# Nanobody variants against a DUF4258 domain-containing protein

The target is a DUF4258 domain-containing protein from Euryarchaeota.

Target sequence: MKDEGKKIEFTSHAEEKLGRLKEIGVTRRKILKTVRNPDKTVDGRYGRKIAQTLLREDIILRVVYEETEEKITIVTVYPGKRRRYE

Starting nanobody, numbered sequentially along the chain: QVQLVETGGGLVQPGGSLRLSCTASGFTGSPDYMRWVRQAPGKGLEWLSGILVDGGFTTYADSVKGRFTISRDNAKNTLYLQMNSLQPDDTAVYFCAADKFDFDPNGWELEDYYYWGQGTQVTVSS

The two are predicted to dock like this:
Amino acid sequence: MKDEGKKIEFTSHAEEKLGRLKEIGVTRRKILKTVRNPDKTVDGRYGRKIAQTLLREDIILRVVYEETEEKITIVTVYPGKRRRYE
Amino acid sequence: QVQLVETGGGLVQPGGSLRLSCTASGFTGSPDYMRWVRQAPGKGLEWLSGILVDGGFTTYADSVKGRFTISRDNAKNTLYLQMNSLQPDDTAVYFCAADKFDFDPNGWELEDYYYWGQGTQVTVSS
């Protein structure tokens, strides 16, 4: 997924997660880069997708999002151990 | 009901040490991310340190790096903060906070749980 010119929005929940996790490298820039150029994308529940990228050597960032023709909505983000999700 | 309870606060002289504990109860399993935050009198919340339980990664605010050490005991669901070389500026209420990411049985979707303790007072004074 590359820059498609779509509007990217964050839910209030995702904004709260950013506030709690920015000190460990989970920033807006990192999230946007992950959605546009993930290492892997998998399907989630309710039509959501999960973009994944490395955050640290054995820690991945998971970005849960919804996508329409007009926009991408970041629903939540969280880190996890790489082995659990690969 | 999930609860986080901080203990170990108290009065200490400048240059002294304290070890804070935060015991989590009511979780199914362990929290995924835990952190220490403090609030000095009349000030906002200041993040101090965090630990990613699954990856063992720890990180620190510049203001406490080298003096404070975060750790945890997964068997006891307890988070620790070892505080050394305490100064009057470290006087604050210290809070523990935790996130639990619910695992979808299919592995694709997560529900978040976010919890905050009630705090323990640390006073550094002669």

All structures and outcomes here are computed predictions, with no experiment to confirm them.

## Round 1: F101Y and D104N

Both edits fall in the binder's CDR3, where F101 rests against target K17, Y78 and P79, and D104 grazes target R45. After F101Y and D104N, the binder is predicted to hold the target more loosely than the parent sequence, here the starting design.

The variant has no reliable placement and is dropped. An added hydroxyl may be awkward to bury at 101, but the lost charge at 104 could also matter.

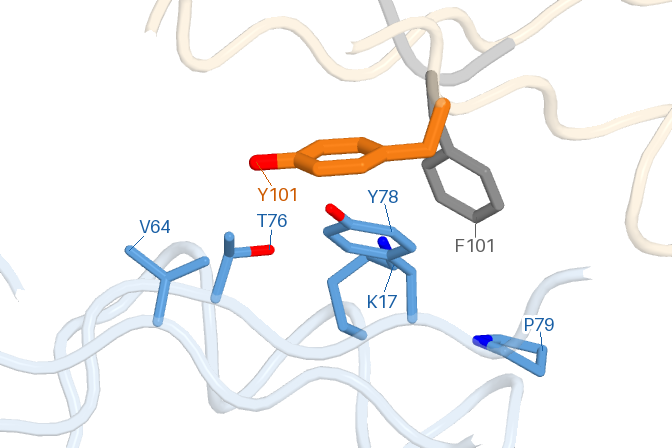
F101Y beside target K17, Y78 and P79, with the old side chain gray, the new one orange and target residues blue. The close-ups each come from a single predicted structure, whose polar contacts are dashed; the description keeps to bonds found in a majority of the models.

## Round 2: T59D and F101I

T59 in CDR2 lies against target I24, while F101 meets target K17, Y78 and P79. When T59D and F101I are introduced, predicted binding declines, and the parent sequence stays.

The new contacts are uncertain. A carboxylate beside an isoleucine is plausibly costly, and a β-branched residue may fit poorly where the ring sits.

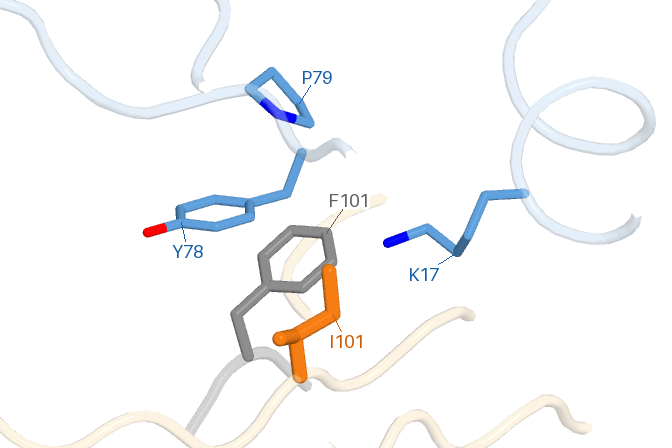
F101I with target K17, Y78 and P79.

## Round 3: D104N and L110V

In CDR3, D104N neutralizes the acid skimming target R45, and L110V shortens a leucine that leans on target Y78. This variant should bind less tightly than the parent sequence, and it is set aside.

No dependable pose emerges. Valine may fall short of the tyrosine, though D104N, shared with round 1, is equally suspect.

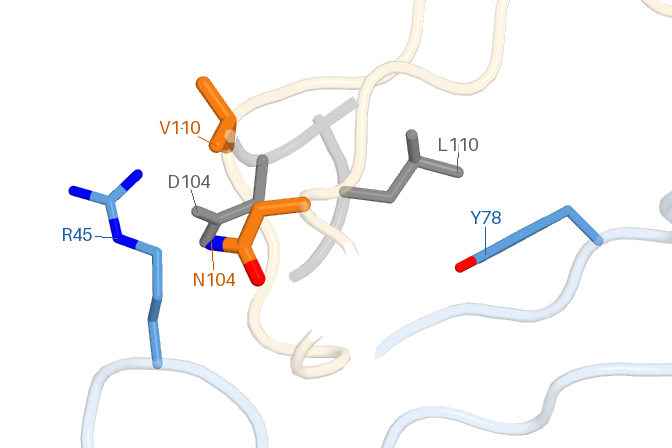
L110V and D104N near target R45 and Y78, with the variant laid onto the parent's pose.

## Round 4: Y33F and G107S

Y33F removes the hydroxyl from a CDR1 ring touching target L21 and I24. G107S alters a CDR3 glycine with no consistent target contact. The prediction for this pair is weaker binding, so neither is kept.

With the complex poorly defined, the cause is open: the hydroxyl could matter, or the loop could need glycine's backbone freedom.

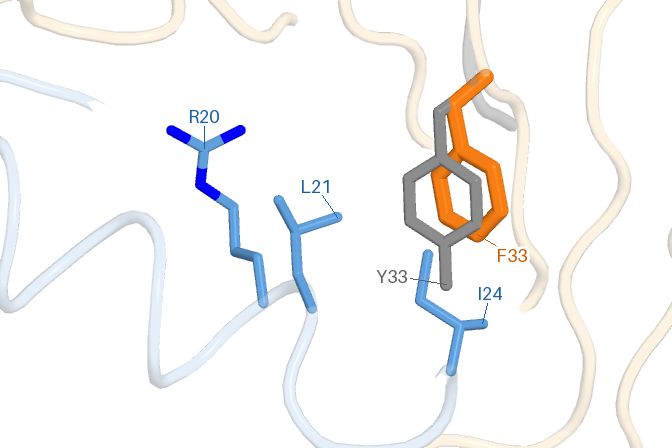
Y33F near target R20, L21 and I24, with the variant laid onto the parent's pose.

## Round 5: Y33K and Y114R

Two binder tyrosines become basic: Y33, against target L21 and I24, and Y114 in CDR3, against target R20. The modelled variant is probably a looser binder than the parent sequence, which stands.

Its position on the target is unclear. Lysine would put a charge beside aliphatic side chains, and arginine would face another arginine, so either could hurt.

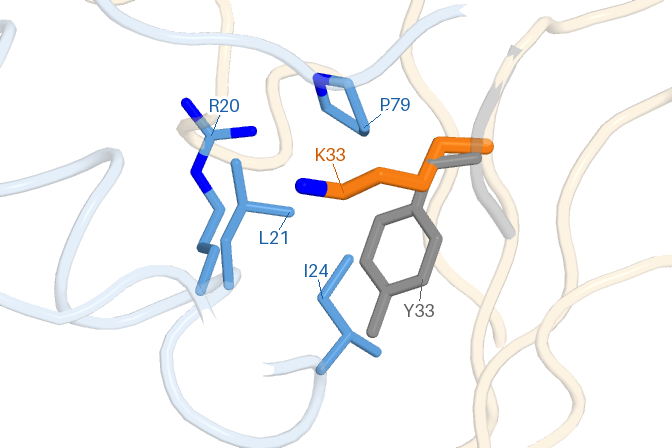
Y33K near target R20, L21, I24 and P79, with the variant laid onto the parent's pose.

## Round 6: R35D and T59M

R35 in CDR1 sits close to the like charge of target R20, and binder T59 contacts target I24. If R35D and T59M are made, binding is expected to be poorer, and both are dropped.

Reversing the charge looks attractive on paper, and there is no trustworthy pose to explain the loss. R35 may have a structural role, or methionine may crowd position 59.

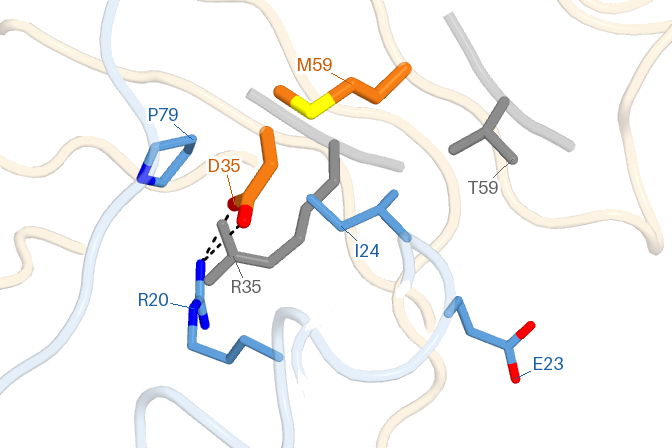
T59M and R35D with target R20, E23, I24 and P79.

## Round 7: W108S and Y114V

These edits remove two CDR3 rings: W108, which brushes target R45, and Y114, which lies on target R20. After both, the binder is predicted to hold on about as tightly as the parent sequence, which is retained.

Neither ring seems essential at this stage, although the variant cannot be placed with confidence, so that reading is tentative.

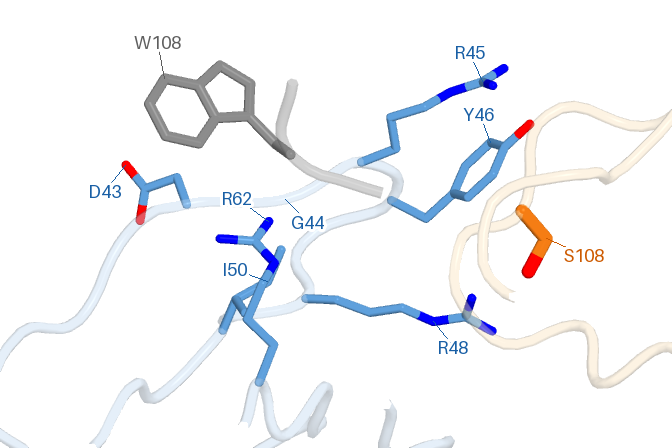
W108S near target G44, R45 and Y46, with the variant laid onto the parent's pose.

## Round 8: W108N and E109W

The CDR3 neighbours W108 and E109 make only glancing contact with target R45. When W108N and E109W are introduced, predicted binding holds steady, and the parent sequence is unchanged.

The binder shifts on the target. N108 still only skims target R45, but W109 reaches target K17 and Y78, and binder F103 also meets that tyrosine. A ring at 109 can evidently find a surface, though the added contacts bring no net gain here.

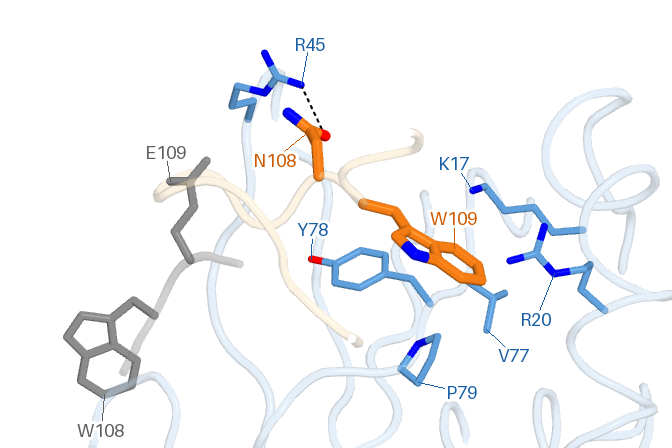
E109W and W108N near target K17, R45 and Y78, with the old binder laid onto the new pose.

## Round 9: R35L and D99E

R35L removes the binder's positive charge near target R20, while D99E lengthens the CDR3 acid that forms a salt bridge with the same arginine. The variant is expected to bind less tightly than the parent sequence and is discarded.

No convincing arrangement is found. The salt bridge may depend on aspartate's shorter reach, or leucine may be a poor substitute at 35.

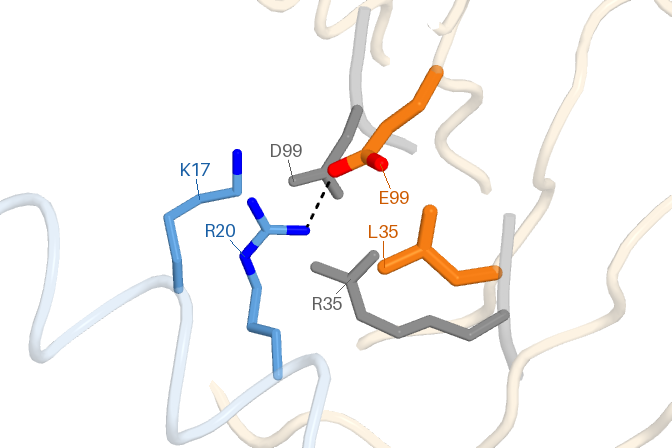
D99E and R35L with target K17 and R20.

## Round 10: G55W and E109Y

G55 in CDR2 hardly reaches target D58 and I59, and binder E109 just brushes target R45. For G55W with E109Y, the prediction is far tighter binding, and this becomes the parent sequence.

The pose shifts. W55 spreads across target D58, I59, P79, G80 and K81 and hydrogen-bonds to the D58 backbone. Y109 hydrogen-bonds to target H13 and lies against target T76 and Y78, while binder F103 also gains contact with that tyrosine. Both new rings probably help by burying surface and adding a polar anchor, but their shares cannot be separated.

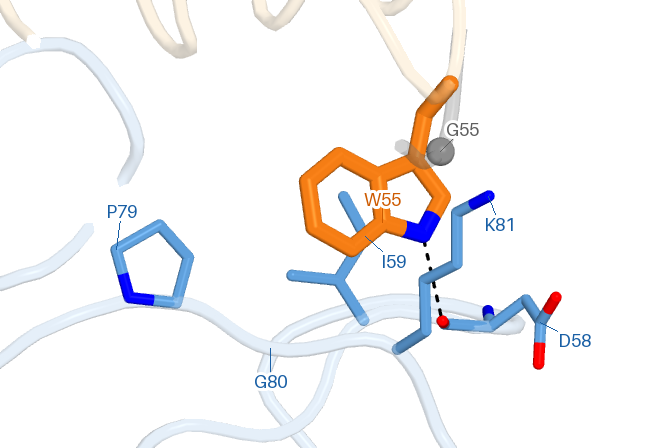
G55W with target D58, I59, P79, G80 and K81.

## Round 11: Y33P and D99M

Binder Y33 contacts target L21 and I24, and binder D99 lies against target R20 in a salt bridge. With Y33P and D99M, the modelled binder is probably far looser than the parent sequence, so neither edit survives.

The pose becomes unreliable. Methionine cannot keep the charge pair, and proline removes a ring while constraining the CDR1 backbone; either could account for the loss.

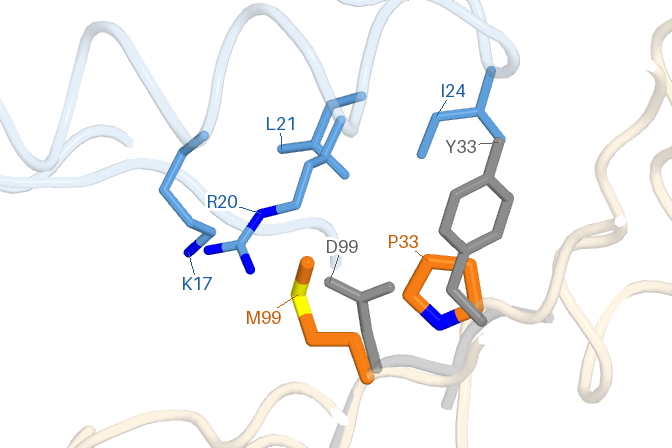
Y33P and D99M with target K17, R20, L21 and I24.

## Round 12: F57Y and F101L

F57 in CDR2 touches target I24, R56 and I59, and F101 now sits on target K17 and P79. If F57Y and F101L are made, binding is expected to be comparable, and the parent sequence stays.

Y57 keeps the ring's contacts and adds a hydrogen bond to target R56, while L101 touches target Y78 instead. Binder Y33 loses target I24, and binder D112 loses a salt bridge to target R20. Gains and losses may simply cancel.

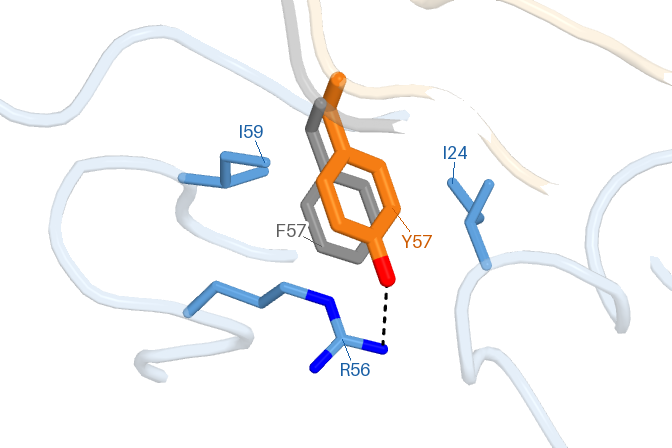
F57Y with target I24, R56 and I59.

## Round 13: D104S and N106D

In the current CDR3, D104 forms a salt bridge with target R45, and N106 has no steady partner. After D104S and N106D, the predicted hold is about as tight as that of the parent sequence, and the edits are not adopted.

S104 scarcely touches target R45, but D106 settles against it and takes over the bridge. This suggests that the loop can supply its acid from either position.

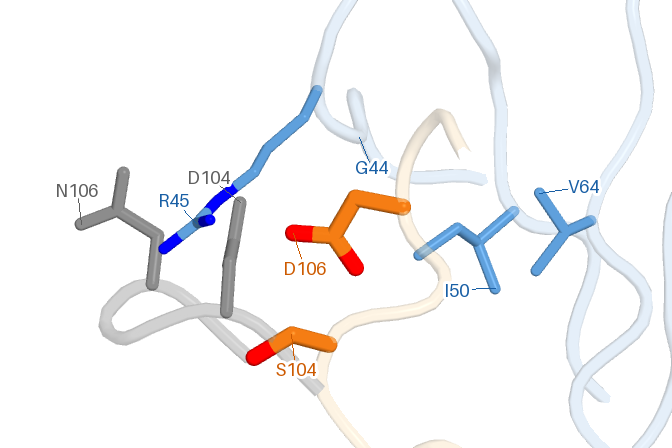
N106D and D104S near target G44, R45 and I50, with the old binder laid onto the new pose.

## Round 14: W55A and Y114E

Binder W55 covers target D58, I59 and P79 through K81, and binder Y114 rests on target R20. When W55A and Y114E are introduced, computed binding declines, and the parent sequence is kept.

A55 touches only target I59 and lacks the backbone hydrogen bond. E114 stays against target R20 and adds a salt bridge. Elsewhere, binder L52 gains target I59, and binder D104 loses its bridge to target R45. Removing the indole likely costs more than the new charge pair returns.

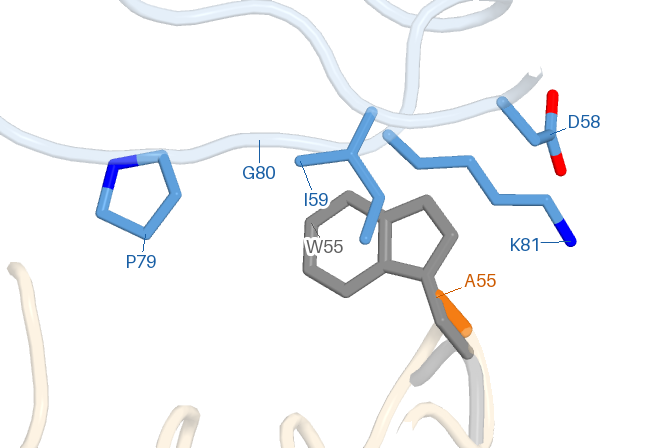
W55A with target D58, I59, P79, G80 and K81.

## Round 15: F57L and F101W

F57L removes the binder ring lying on target I24, R56 and I59, while F101W enlarges the one on target K17 and P79. This variant is predicted to bind more tightly than the parent sequence and replaces it.

L57 retains only target R56, whereas W101 keeps both partners and adds target L21. Target E23 gains a salt bridge with binder R35 and hydrogen bonds with binder Y33 and framework W47. Binder Y33 gives up target L21, and binder D112 loses its bridge to target R20. The larger ring and the new polar contacts plausibly outweigh these losses, though neither edit is tested alone.

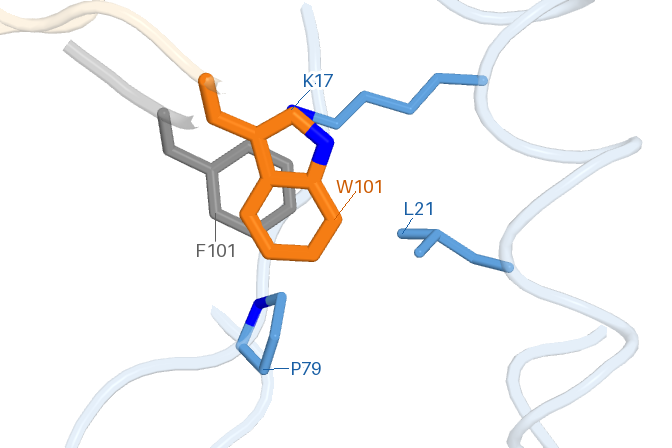
F101W with target K17, L21 and P79.

## Round 16: L57Y and Y114E

Binder L57 contacts only target R56, and binder Y114 now both touches and hydrogen-bonds to target R20. For L57Y with Y114E, the call is far stronger predicted binding, and both are carried forward.

Y57 hydrogen-bonds to target R56 and lies against it and target I59. E114 forms a salt bridge with target R20, which binder Y33 now touches too, while binder R35 loses its bridge to target E23. Each new side chain seems well matched to its arginine. Y57 and E114 appear separately in rounds 12 and 14 without a net gain, perhaps masked there by the accompanying edits.

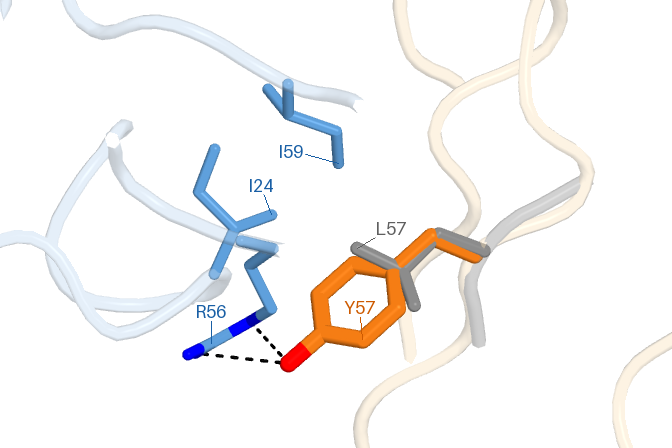
L57Y with target I24, R56 and I59.

## Round 17: Y57D and Y109F

Binder Y57 hydrogen-bonds to target R56 and contacts target I59; binder Y109 hydrogen-bonds to target H13 and contacts target T76. With Y57D and Y109F, the modelled binder is probably far looser than the parent sequence, which stands.

D57 forms a salt bridge with target R56 and still touches target I59. F109 loses both partners and merely grazes target R48. Binder Y33 trades target R20 and E23 for L21, while binder D112 gains a hydrogen bond to target T76 and binder E114 settles against target R20. These additions apparently cannot make up for losing the ring at 57, the hydroxyl at 109, or both.

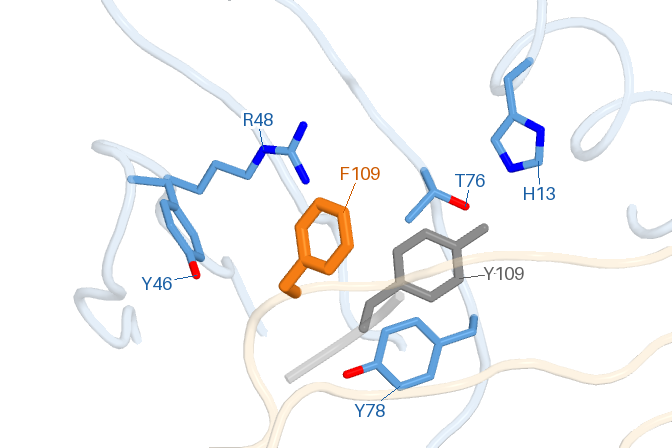
Y109F with target H13, R48, T76 and Y78.

## What this target wants from a binder

The best design is that of round 16, with a confidently modelled interface and predicted binding far stronger than the start's. It carries G55W, F57Y, F101W, E109Y and Y114E.

Final sequence: QVQLVETGGGLVQPGGSLRLSCTASGFTGSPDYMRWVRQAPGKGLEWLSGILVDWGYTTYADSVKGRFTISRDNAKNTLYLQMNSLQPDDTAVYFCAADKWDFDPNGWYLEDYEYWGQGTQVTVSS

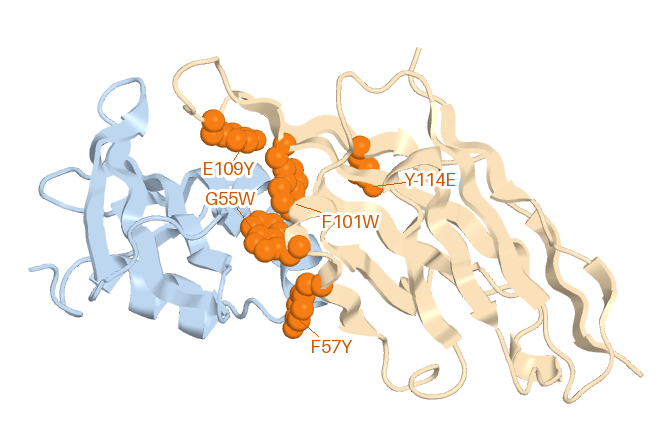
The final complex, with the target pale blue, the binder pale orange and the side chains that differ from the start as orange spheres.

Because every round pairs two edits, preferences at single positions are inferences. The predictions favor aromatic side chains that both cover surface and make a hydrogen bond: tryptophan at binder 55 over target D58, I59 and P79 through K81, tyrosine at 57 against target R56 and I59, and tyrosine at 109 by target H13 and T76. At 101 they favor tryptophan against target K17 and P79, although leucine is tolerated in one pairing.

They also favor acids facing the target's basic residues: binder D99 and E114 for target R20, binder D112 for target K17, and an aspartate at 104 or 106 for target R45. Binder Y33, W47 and T59 complete the interface along the target helix bearing E23 and I24.

The predictions disfavor pairs of edits that strip the ring from binder 55, put aspartate at 57 or 59, remove the hydroxyl at 109, or replace Y33 or D99. Charge matching alone is an unreliable guide: both variants that remove binder R35 from beside target R20 are predicted to bind more weakly, as are two that gain a salt bridge while giving up aromatic rings.